Researcher: The target is the lasso peptide biosynthesis B2 protein from the Terrabacteria group.

Target sequence: MGQLERLRLAVEILAAYGQARRALRNTPIAPVIARLRSRSSPAMPPSPGSLEEARRLSHAVARLLRYVPGDTRCLARSLVLTRLLASRGIEAKLVIGARTTPEFLAHAWVEHAGDPVLDPGDGSFGRLVEL

Starting minibinder: MKSYEKFLEFLRKEKEEVENKEEKESVDLFLTMFDRFVEKFEEDGDDDEEILEKLFPALLYVFSDFDDGADGKFYKKLFKKFKKEQ

Here is the predicted structure of the unmutated complex.
């Protein structure tokens, strides 16, 4: 990926983060996700290629958002990735899960066609909702 | 009645009574998440009071990525109301 393409992606990631942050100020998460999915590209059938692209984008989002506020950043990364995948016609679900062992934790991640795109941790999280 | 069941009943009542559309959606999401967690937790056999006291902060922790977010603020108000009514 060339330098211009990396810069364009970084701007896109930061714009999506700003969009999500501004919207969540006064709007619940479910309508915000719907807004992040607006202006999407036509949906593509899932394929090994679309999964690979989703994971590439997830990596970029995770790297860039390392420095934004938040305790876990998992929700921030999931929302930004949701916008990026929608713009490329890549179907995605935002999942919130929880676990009790070794401690009570909750986590947010993204799936494409049932496959994790953003790391769900050690895989121990039980699903609570799919958005 | 178990304390988490009282909380679920409280959430169901709040969902019906809250008139603000955004707040209804927030309550509905929280009710869904809490109900699903209780289903999973009962399979693990953990302490009833521990579920309520630990689950609520765990869910809020996810929303802490957006410290000025509407869901987190509303959930805190809702939990305070529940505790006050107990």
């Amino acid at each position: 990926m060339g330098q211009l393409e990396r810069l364009r992606l970084a701007v896109e990631i930061l714009a999506a983060y700003g969009q999500a942050r501004r919207a969540l100020r006064n709007t619940p998460i479910a309508p915000v996700i719907a807004r992040l999915r607006s202006r999407s590209s036509p949906a593509m059938p899932p394929s090994p290629g679309s999964l690979e692209e989703a994971r590439r984008l997830s990596h970029a989002v995770a790297r860039l958002l390392r420095y934004v506020p938040g305790d876990t950043r998992c929700l921030a990364r999931s929302l930004v990735l949701t916008r990026l995948l929608a713009s490329r016609g890549i179907e995605a679900k935002l999942v919130i899960g929880a676990r009790t062992t070794p401690e009570f934790l909750a986590h947010a991640w993204v799936e494409h066609a049932g496959d994790p795109v953003l790391d769900p941790g050690d895989g121990s999280f039980g699903r609570l909702v799919e958005l | 009645m178990k304390s988490y069941e009282k909380f679920l009943e409280f959430l169901r009542k709040e969902k019906e009574e809250v008139e603000n559309k955004e707040e209804k959606e927030s309550v509905d999401l929280f009710l869904t998440m809490f109900d699903r967690f209780v289903e999973k937790f009962e399979e693990d056999g953990d302490d009833d009071e521990e579920i309520l006291e630990k689950l609520f902060p765990a869910l809020l922790y996810v929303f802490s990525d957006f410290d000025d977010g509407a869901d987190g603020k509303f959930y805190k108000k809702l939990f305070k109301k529940f505790k006050k009514e107990q």

Modeller: All structures and binding outcomes here are computed by a prediction model, not measured in a laboratory.

Researcher: Binder L59, in helix 3, only grazes target A106 and L128. Quick sanity check on L59->K: gain, loss, or wash?

Modeller: A predicted loss. The lysine finds no lasting partner, and nearby binder V62 and F63 leave target L75. A charge probably fits poorly beside this nonpolar surface. We keep the parent.

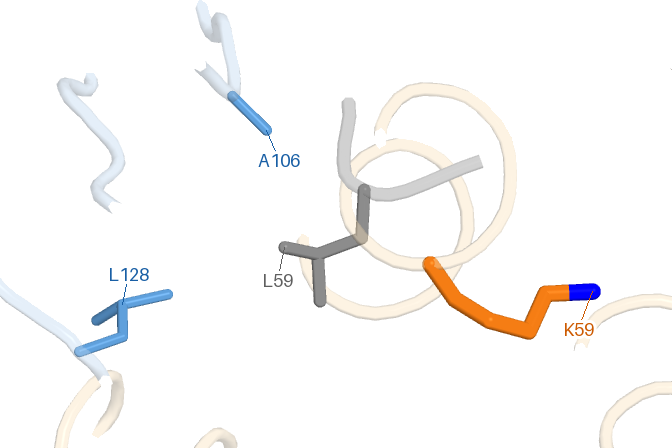
L59->K near target A106 and L128, with the old side chain gray, the new one orange and target residues blue. Here and below, any dashes link polar atoms that lie close in one sampled model; the text counts only contacts that most of the models share.

Researcher: Binder D65, in helix 3, hydrogen-bonds to target T72 and the backbone from R73 to A76. Binder D71, in helix 4, touches target P28 and I29 and bonds to I29's backbone. Does D65->L with D71->L gain or lose affinity?

Modeller: It loses a great deal of predicted affinity, and the model cannot place the binder with confidence. D65 seems to cap the start of a target helix, accepting hydrogen bonds that leucine cannot, though either mutation could contribute.

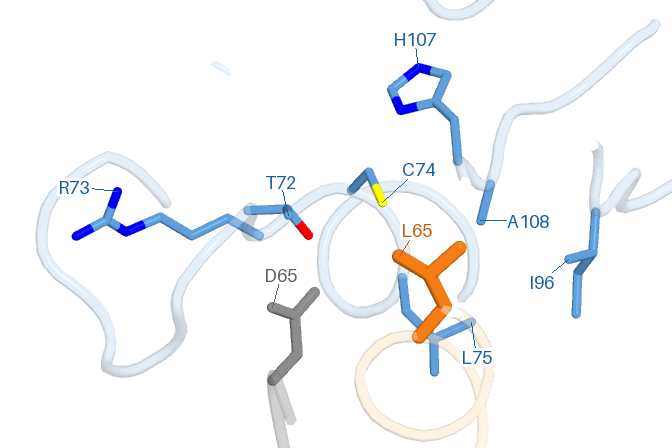
D65->L, laid onto the parent's pose, near target T72, R73, C74 and L75.

Researcher: Binder R36, in helix 2, rests on target L128, and binder loop residue D67 forms a salt bridge with target R21. Would R36->Q with D67->N be preferred over the parent?

Modeller: No, they are predicted to bind about equally, so the parent stays. Glutamine still lies against L128, while asparagine only brushes R21. Neither charge appears essential, perhaps because binder D68 also pairs with R21.

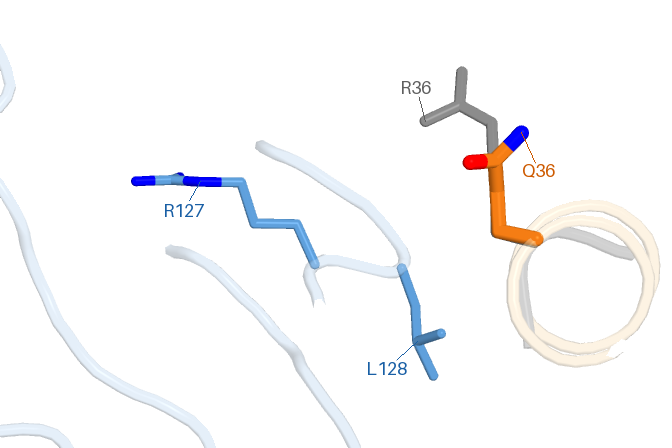
R36->Q beside target R127 and L128.

Researcher: Binder A58, in helix 3, sits against target F104 and L105. How does A58->W affect the design?

Modeller: It is predicted to underperform the parent badly. Tryptophan touches both residues and bonds to F104's backbone, but binder V62 and F63 lose target L75. The large ring probably keeps the helix from seating closely.

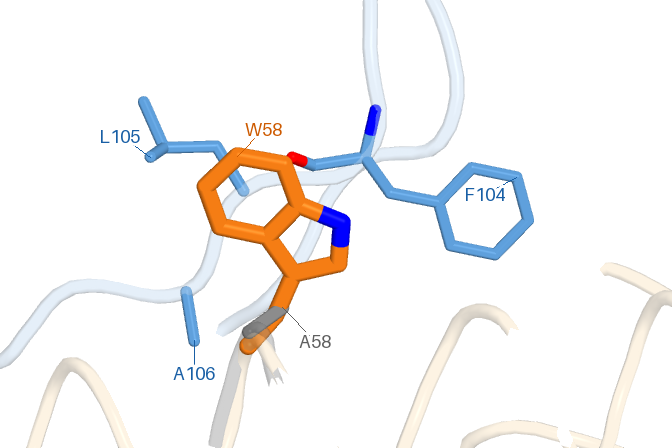
A58->W beside target F104, L105 and A106.

Researcher: Binder loop residue F66 nestles among target Y17, R21, L24, L75, A76 and L79, and binder D71 bonds to target I29's backbone. Is F66->N with D71->L affinity-enhancing, affinity-reducing, or neutral?

Modeller: Affinity-reducing, by prediction. Asparagine reaches only L24, and leucine touches I29 without the hydrogen bond. Vacating a largely hydrophobic pocket is a likely cost, but the two effects cannot be separated.

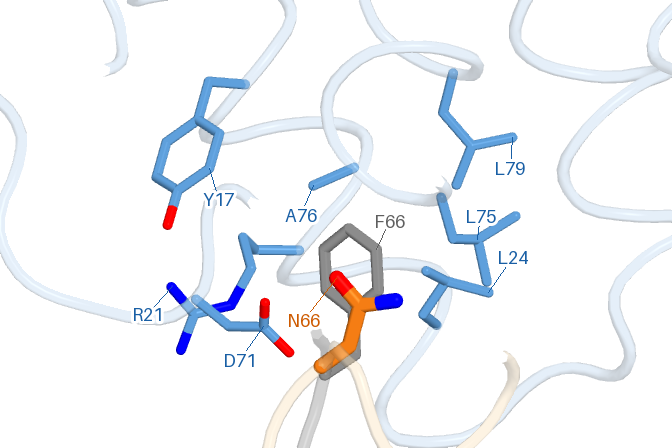
F66->N among target Y17, R21, L24, L75, A76 and L79.

Researcher: Back to binder D65 and its bonds to the target backbone from R73 to A76. D65->F alone: gain, loss, or wash?

Modeller: A large predicted loss. The binder shifts, and the ring lies against target C74, L75, A106, H107 and A108. This mutation isolates position 65, and suggests that nonpolar packing cannot replace the aspartate's hydrogen bonds.

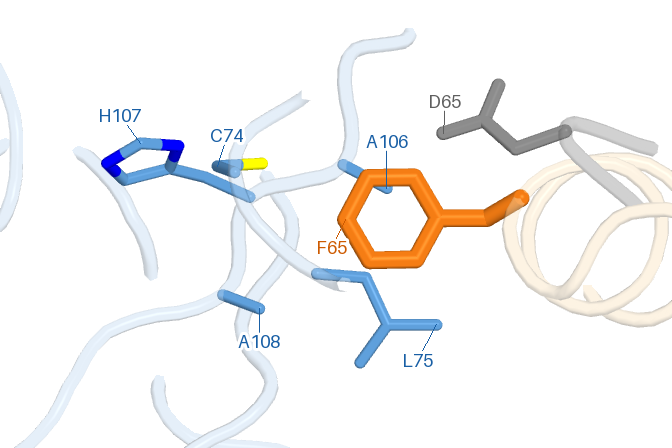
D65->F, with the old binder laid onto the new pose, near target C74, L75 and A106 to A108.

Researcher: Binder M33, in helix 2, contacts target I96, L128 and V129. Does M33->S gain or lose affinity?

Modeller: Neither; predicted affinity is conserved, and we keep the parent. Serine retains only L128, while binder S26 gains a bond to target A30's backbone. That may compensate, or the methionine may contribute less than its contacts suggest.

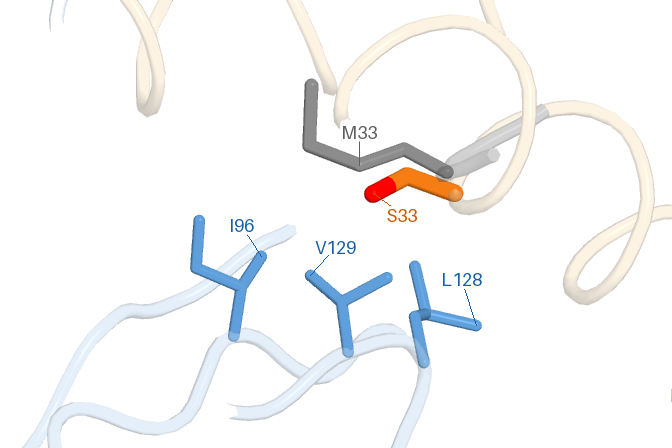
M33->S near target I96, L128 and V129.

Researcher: Binder E22, in helix 2, leans on target P28. Would E22->N be preferred?

Modeller: Yes, it is predicted to bind better, and it becomes the parent. Asparagine keeps P28 and adds a hydrogen bond to target N26's backbone. Its amide can donate to a backbone carbonyl, which glutamate cannot, and that probably explains the gain.

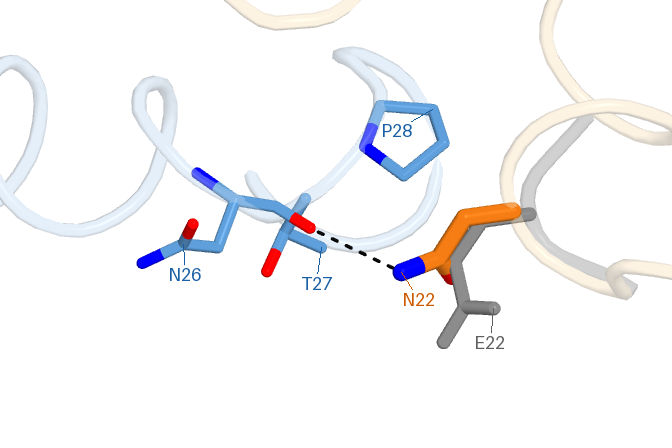
E22->N beside target N26, T27 and P28.

Researcher: In this parent, binder F41, in helix 2, has no persistent contact with the target. How does F41->Y fare?

Modeller: It is expected to match the parent and is not kept. Tyrosine bonds to target A98's backbone and touches T100. At the interface edge, that bond may merely replace one to water.

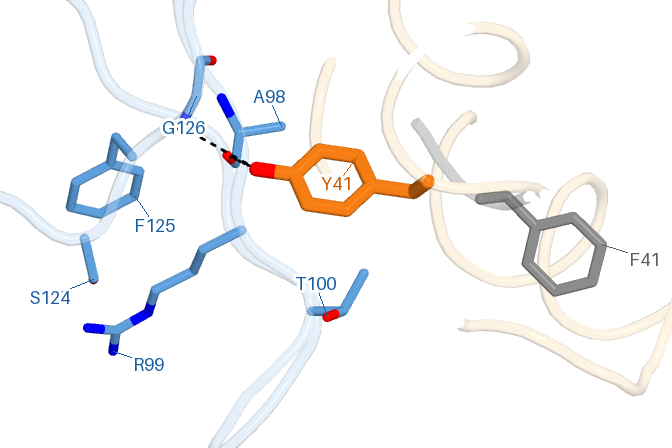
F41->Y near target A98, R99, T100 and G126.

Researcher: Binder S26, in helix 2, skims target P28, and binder A58 touches target L105. How would you classify S26->L with A58->F?

Modeller: As strongly affinity-reducing in the prediction. Leucine settles on P28 and phenylalanine on target F104 and L105, so the contacts don't explain the drop. The tryptophan result points to crowding at 58, although S26->L may share the blame.

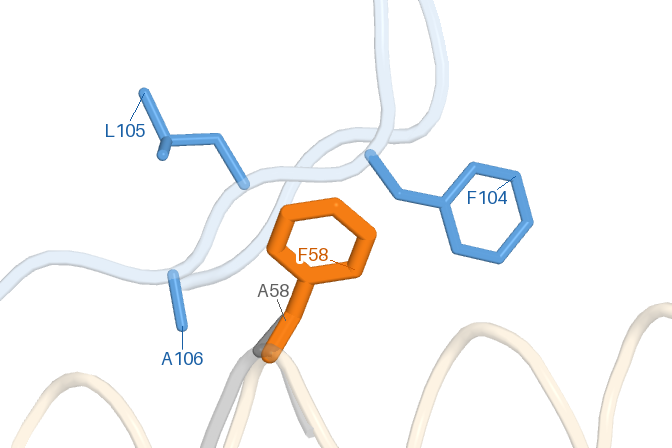
A58->F beside target F104, L105 and A106.

Researcher: Binder F37, in helix 2, spans target A98, T100, F104 and L128. Binder F63, in helix 3, touches target I29 and L75. F37->V with F63->Y: gain, loss, or wash?

Modeller: A computed loss. Tyrosine keeps both partners, but valine reaches only L128. The smaller side chain plausibly leaves this patch underfilled, though burying the new hydroxyl could also cost something.

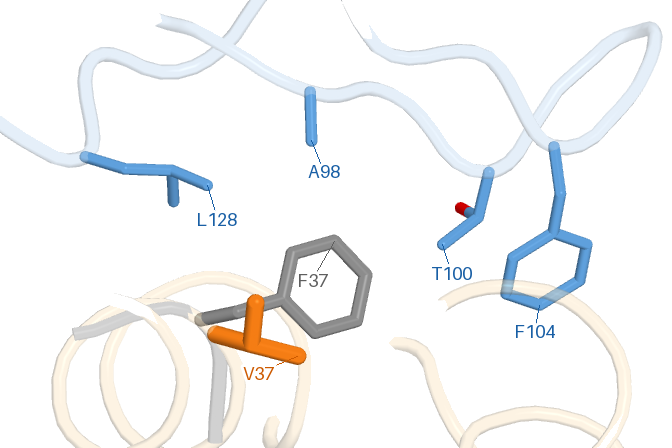
F37->V near target A98, T100, F104 and L128.

Researcher: Binder R36 still rests on target L128. Does R36->F gain or lose affinity?

Modeller: Predicted affinity falls sharply. The ring contacts target A98, G126, R127 and L128, but binder M33 loses target I96 and V129, and binder N22 loses its hydrogen bond. Since glutamine was tolerated, I suspect the rigid ring displaces helix 2 where a flexible side chain fits.

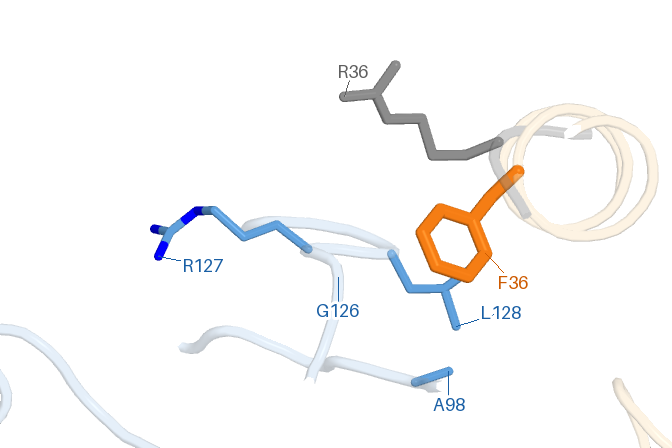
R36->F against target A98, G126, R127 and L128.

Researcher: Binder L59 remains just at the edge of target A106 and L128. Would L59->K be preferred with N22 in place?

Modeller: No, the parent is predicted to bind far better. Lysine now touches target F104, but binder F37 loses target T100 and binder A58 loses target L105. The leucine may support the packing of neighbours despite making little contact itself.

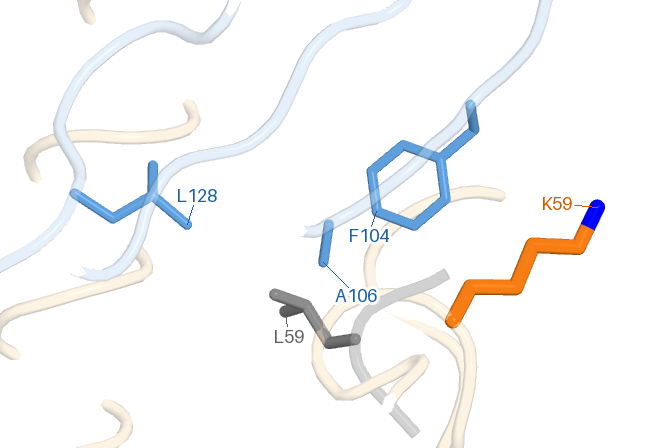
L59->K near target F104, A106 and L128.

Researcher: Binder D67 pairs with target R21, while binder D71 touches target P28 and bonds to I29's backbone. What do D67->E and D71->I do together?

Modeller: The variant is predicted to underperform the parent. Glutamate loses the salt bridge, and isoleucine touches P28 and I29 without a hydrogen bond. Losing that bridge was tolerated in the D67->N variant, so position 71 is the likelier cause, though it is never changed alone.

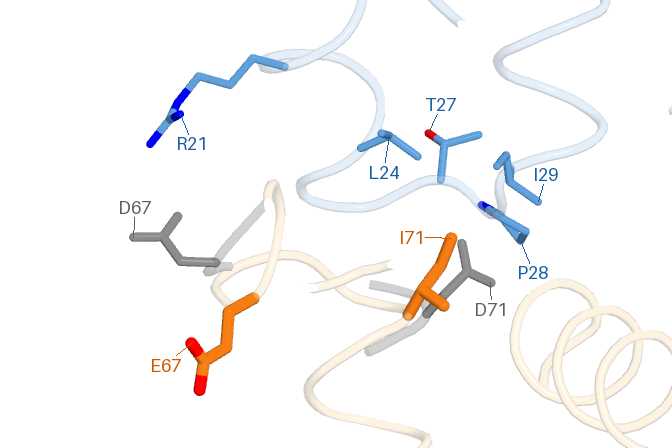
D71->I and D67->E near target R21, P28 and I29.

Researcher: Binder F37 covers target A98, T100, F104 and L128, and binder D65 bonds to the target backbone from T72 to A76. Is F37->I with D65->N enhancing, reducing, or neutral?

Modeller: Strongly affinity-reducing, according to the model, and the binder shifts. Isoleucine keeps only F104 and L128, and asparagine hardly reaches target D71 and T72. Even this close mimic of aspartate loses the backbone bonds, suggesting that the charge matters, although F37->I clouds the comparison.

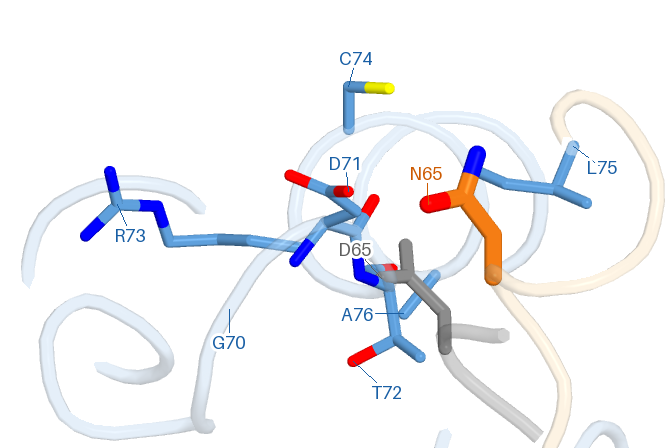
D65->N near the target stretch from G70 to A76.

Researcher: Binder Y61, in helix 3, lies on target D71 and T72. Binder A70, in helix 4, touches target N26 and shares a backbone hydrogen bond with target L24. Y61->N with A70->L: gain, loss, or wash?

Modeller: A predicted gain, making this the new parent. Asparagine largely lets go of the target loop, while leucine keeps alanine's contacts and adds target T27. Binder D65 loses its bonds to T72 but holds R73 to A76. Extra packing at 70 or less bulk at 61 could be responsible.

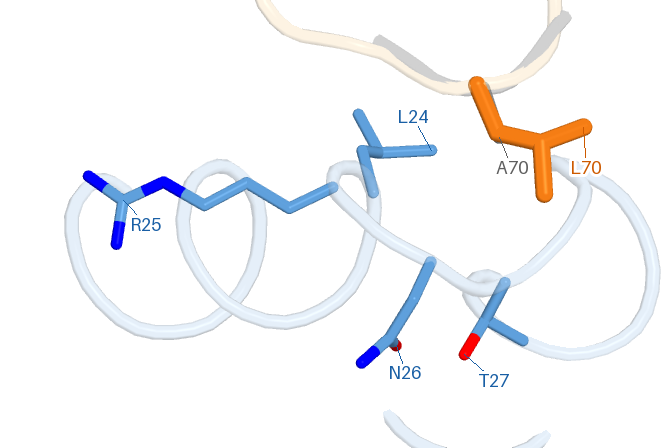
A70->L beside target L24, R25, N26 and T27.

Researcher: Binder F41 now touches target T100, and binder loop residue D46 has no regular partner on the target. Does F41->Y with D46->K gain or lose affinity?

Modeller: Neither; predicted affinity holds, and the parent stays. Tyrosine keeps T100 and bonds to the backbone of target A98 and G126, while lysine reaches target T100 and F104. Again, extra contacts at this edge seem to add little.

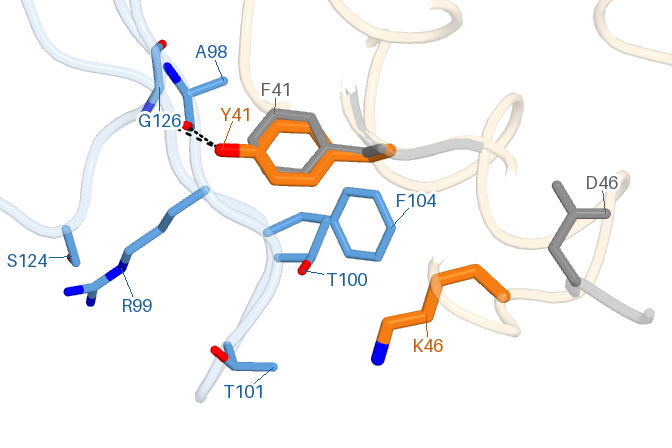
F41->Y and D46->K near target A98, T100, F104 and G126.

Researcher: Which design comes out best overall?

Modeller: The one carrying E22->N, Y61->N and A70->L. It is predicted to bind far better than the starting design, with a confidently modelled interface.

Final sequence: MKSYEKFLEFLRKEKEEVENKNEKESVDLFLTMFDRFVEKFEEDGDDDEEILEKLFPALLNVFSDFDDGLDGKFYKKLFKKFKKEQ

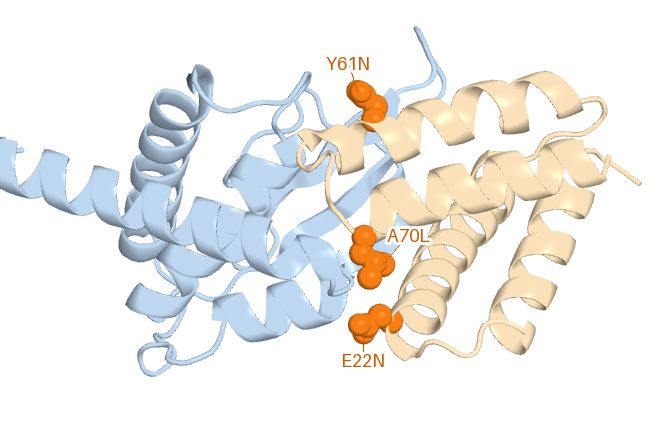
The final complex, with the target pale blue, the binder pale orange and the side chains that differ from the start as orange spheres.

Researcher: What does this target want from a binder?

Modeller: Most clearly, the predictions favor aspartate at binder position 65, bonded to the target backbone from R73 to A76. They also favor asparagine at 22 for target N26's backbone, and leucine at 70, against target N26 and T27, together with asparagine at 61.

Combined mutations give weaker support to binder F66 in the pocket around target L24 and L75, binder F37 between target A98, F104 and L128, and binder D71 at target I29's backbone. Binder V62 and F63 pack around target L75 and D68 pairs with target R21 and R25, but none is changed alone.

On the binder, the predictions favor a small residue at 58, leucine over lysine at 59, and a flexible polar side chain at 36, while 33 and 41 tolerate the changes tried. They argue against aromatic rings at 36 or 58, and against trading hydrogen bonds to the target backbone for hydrophobic bulk.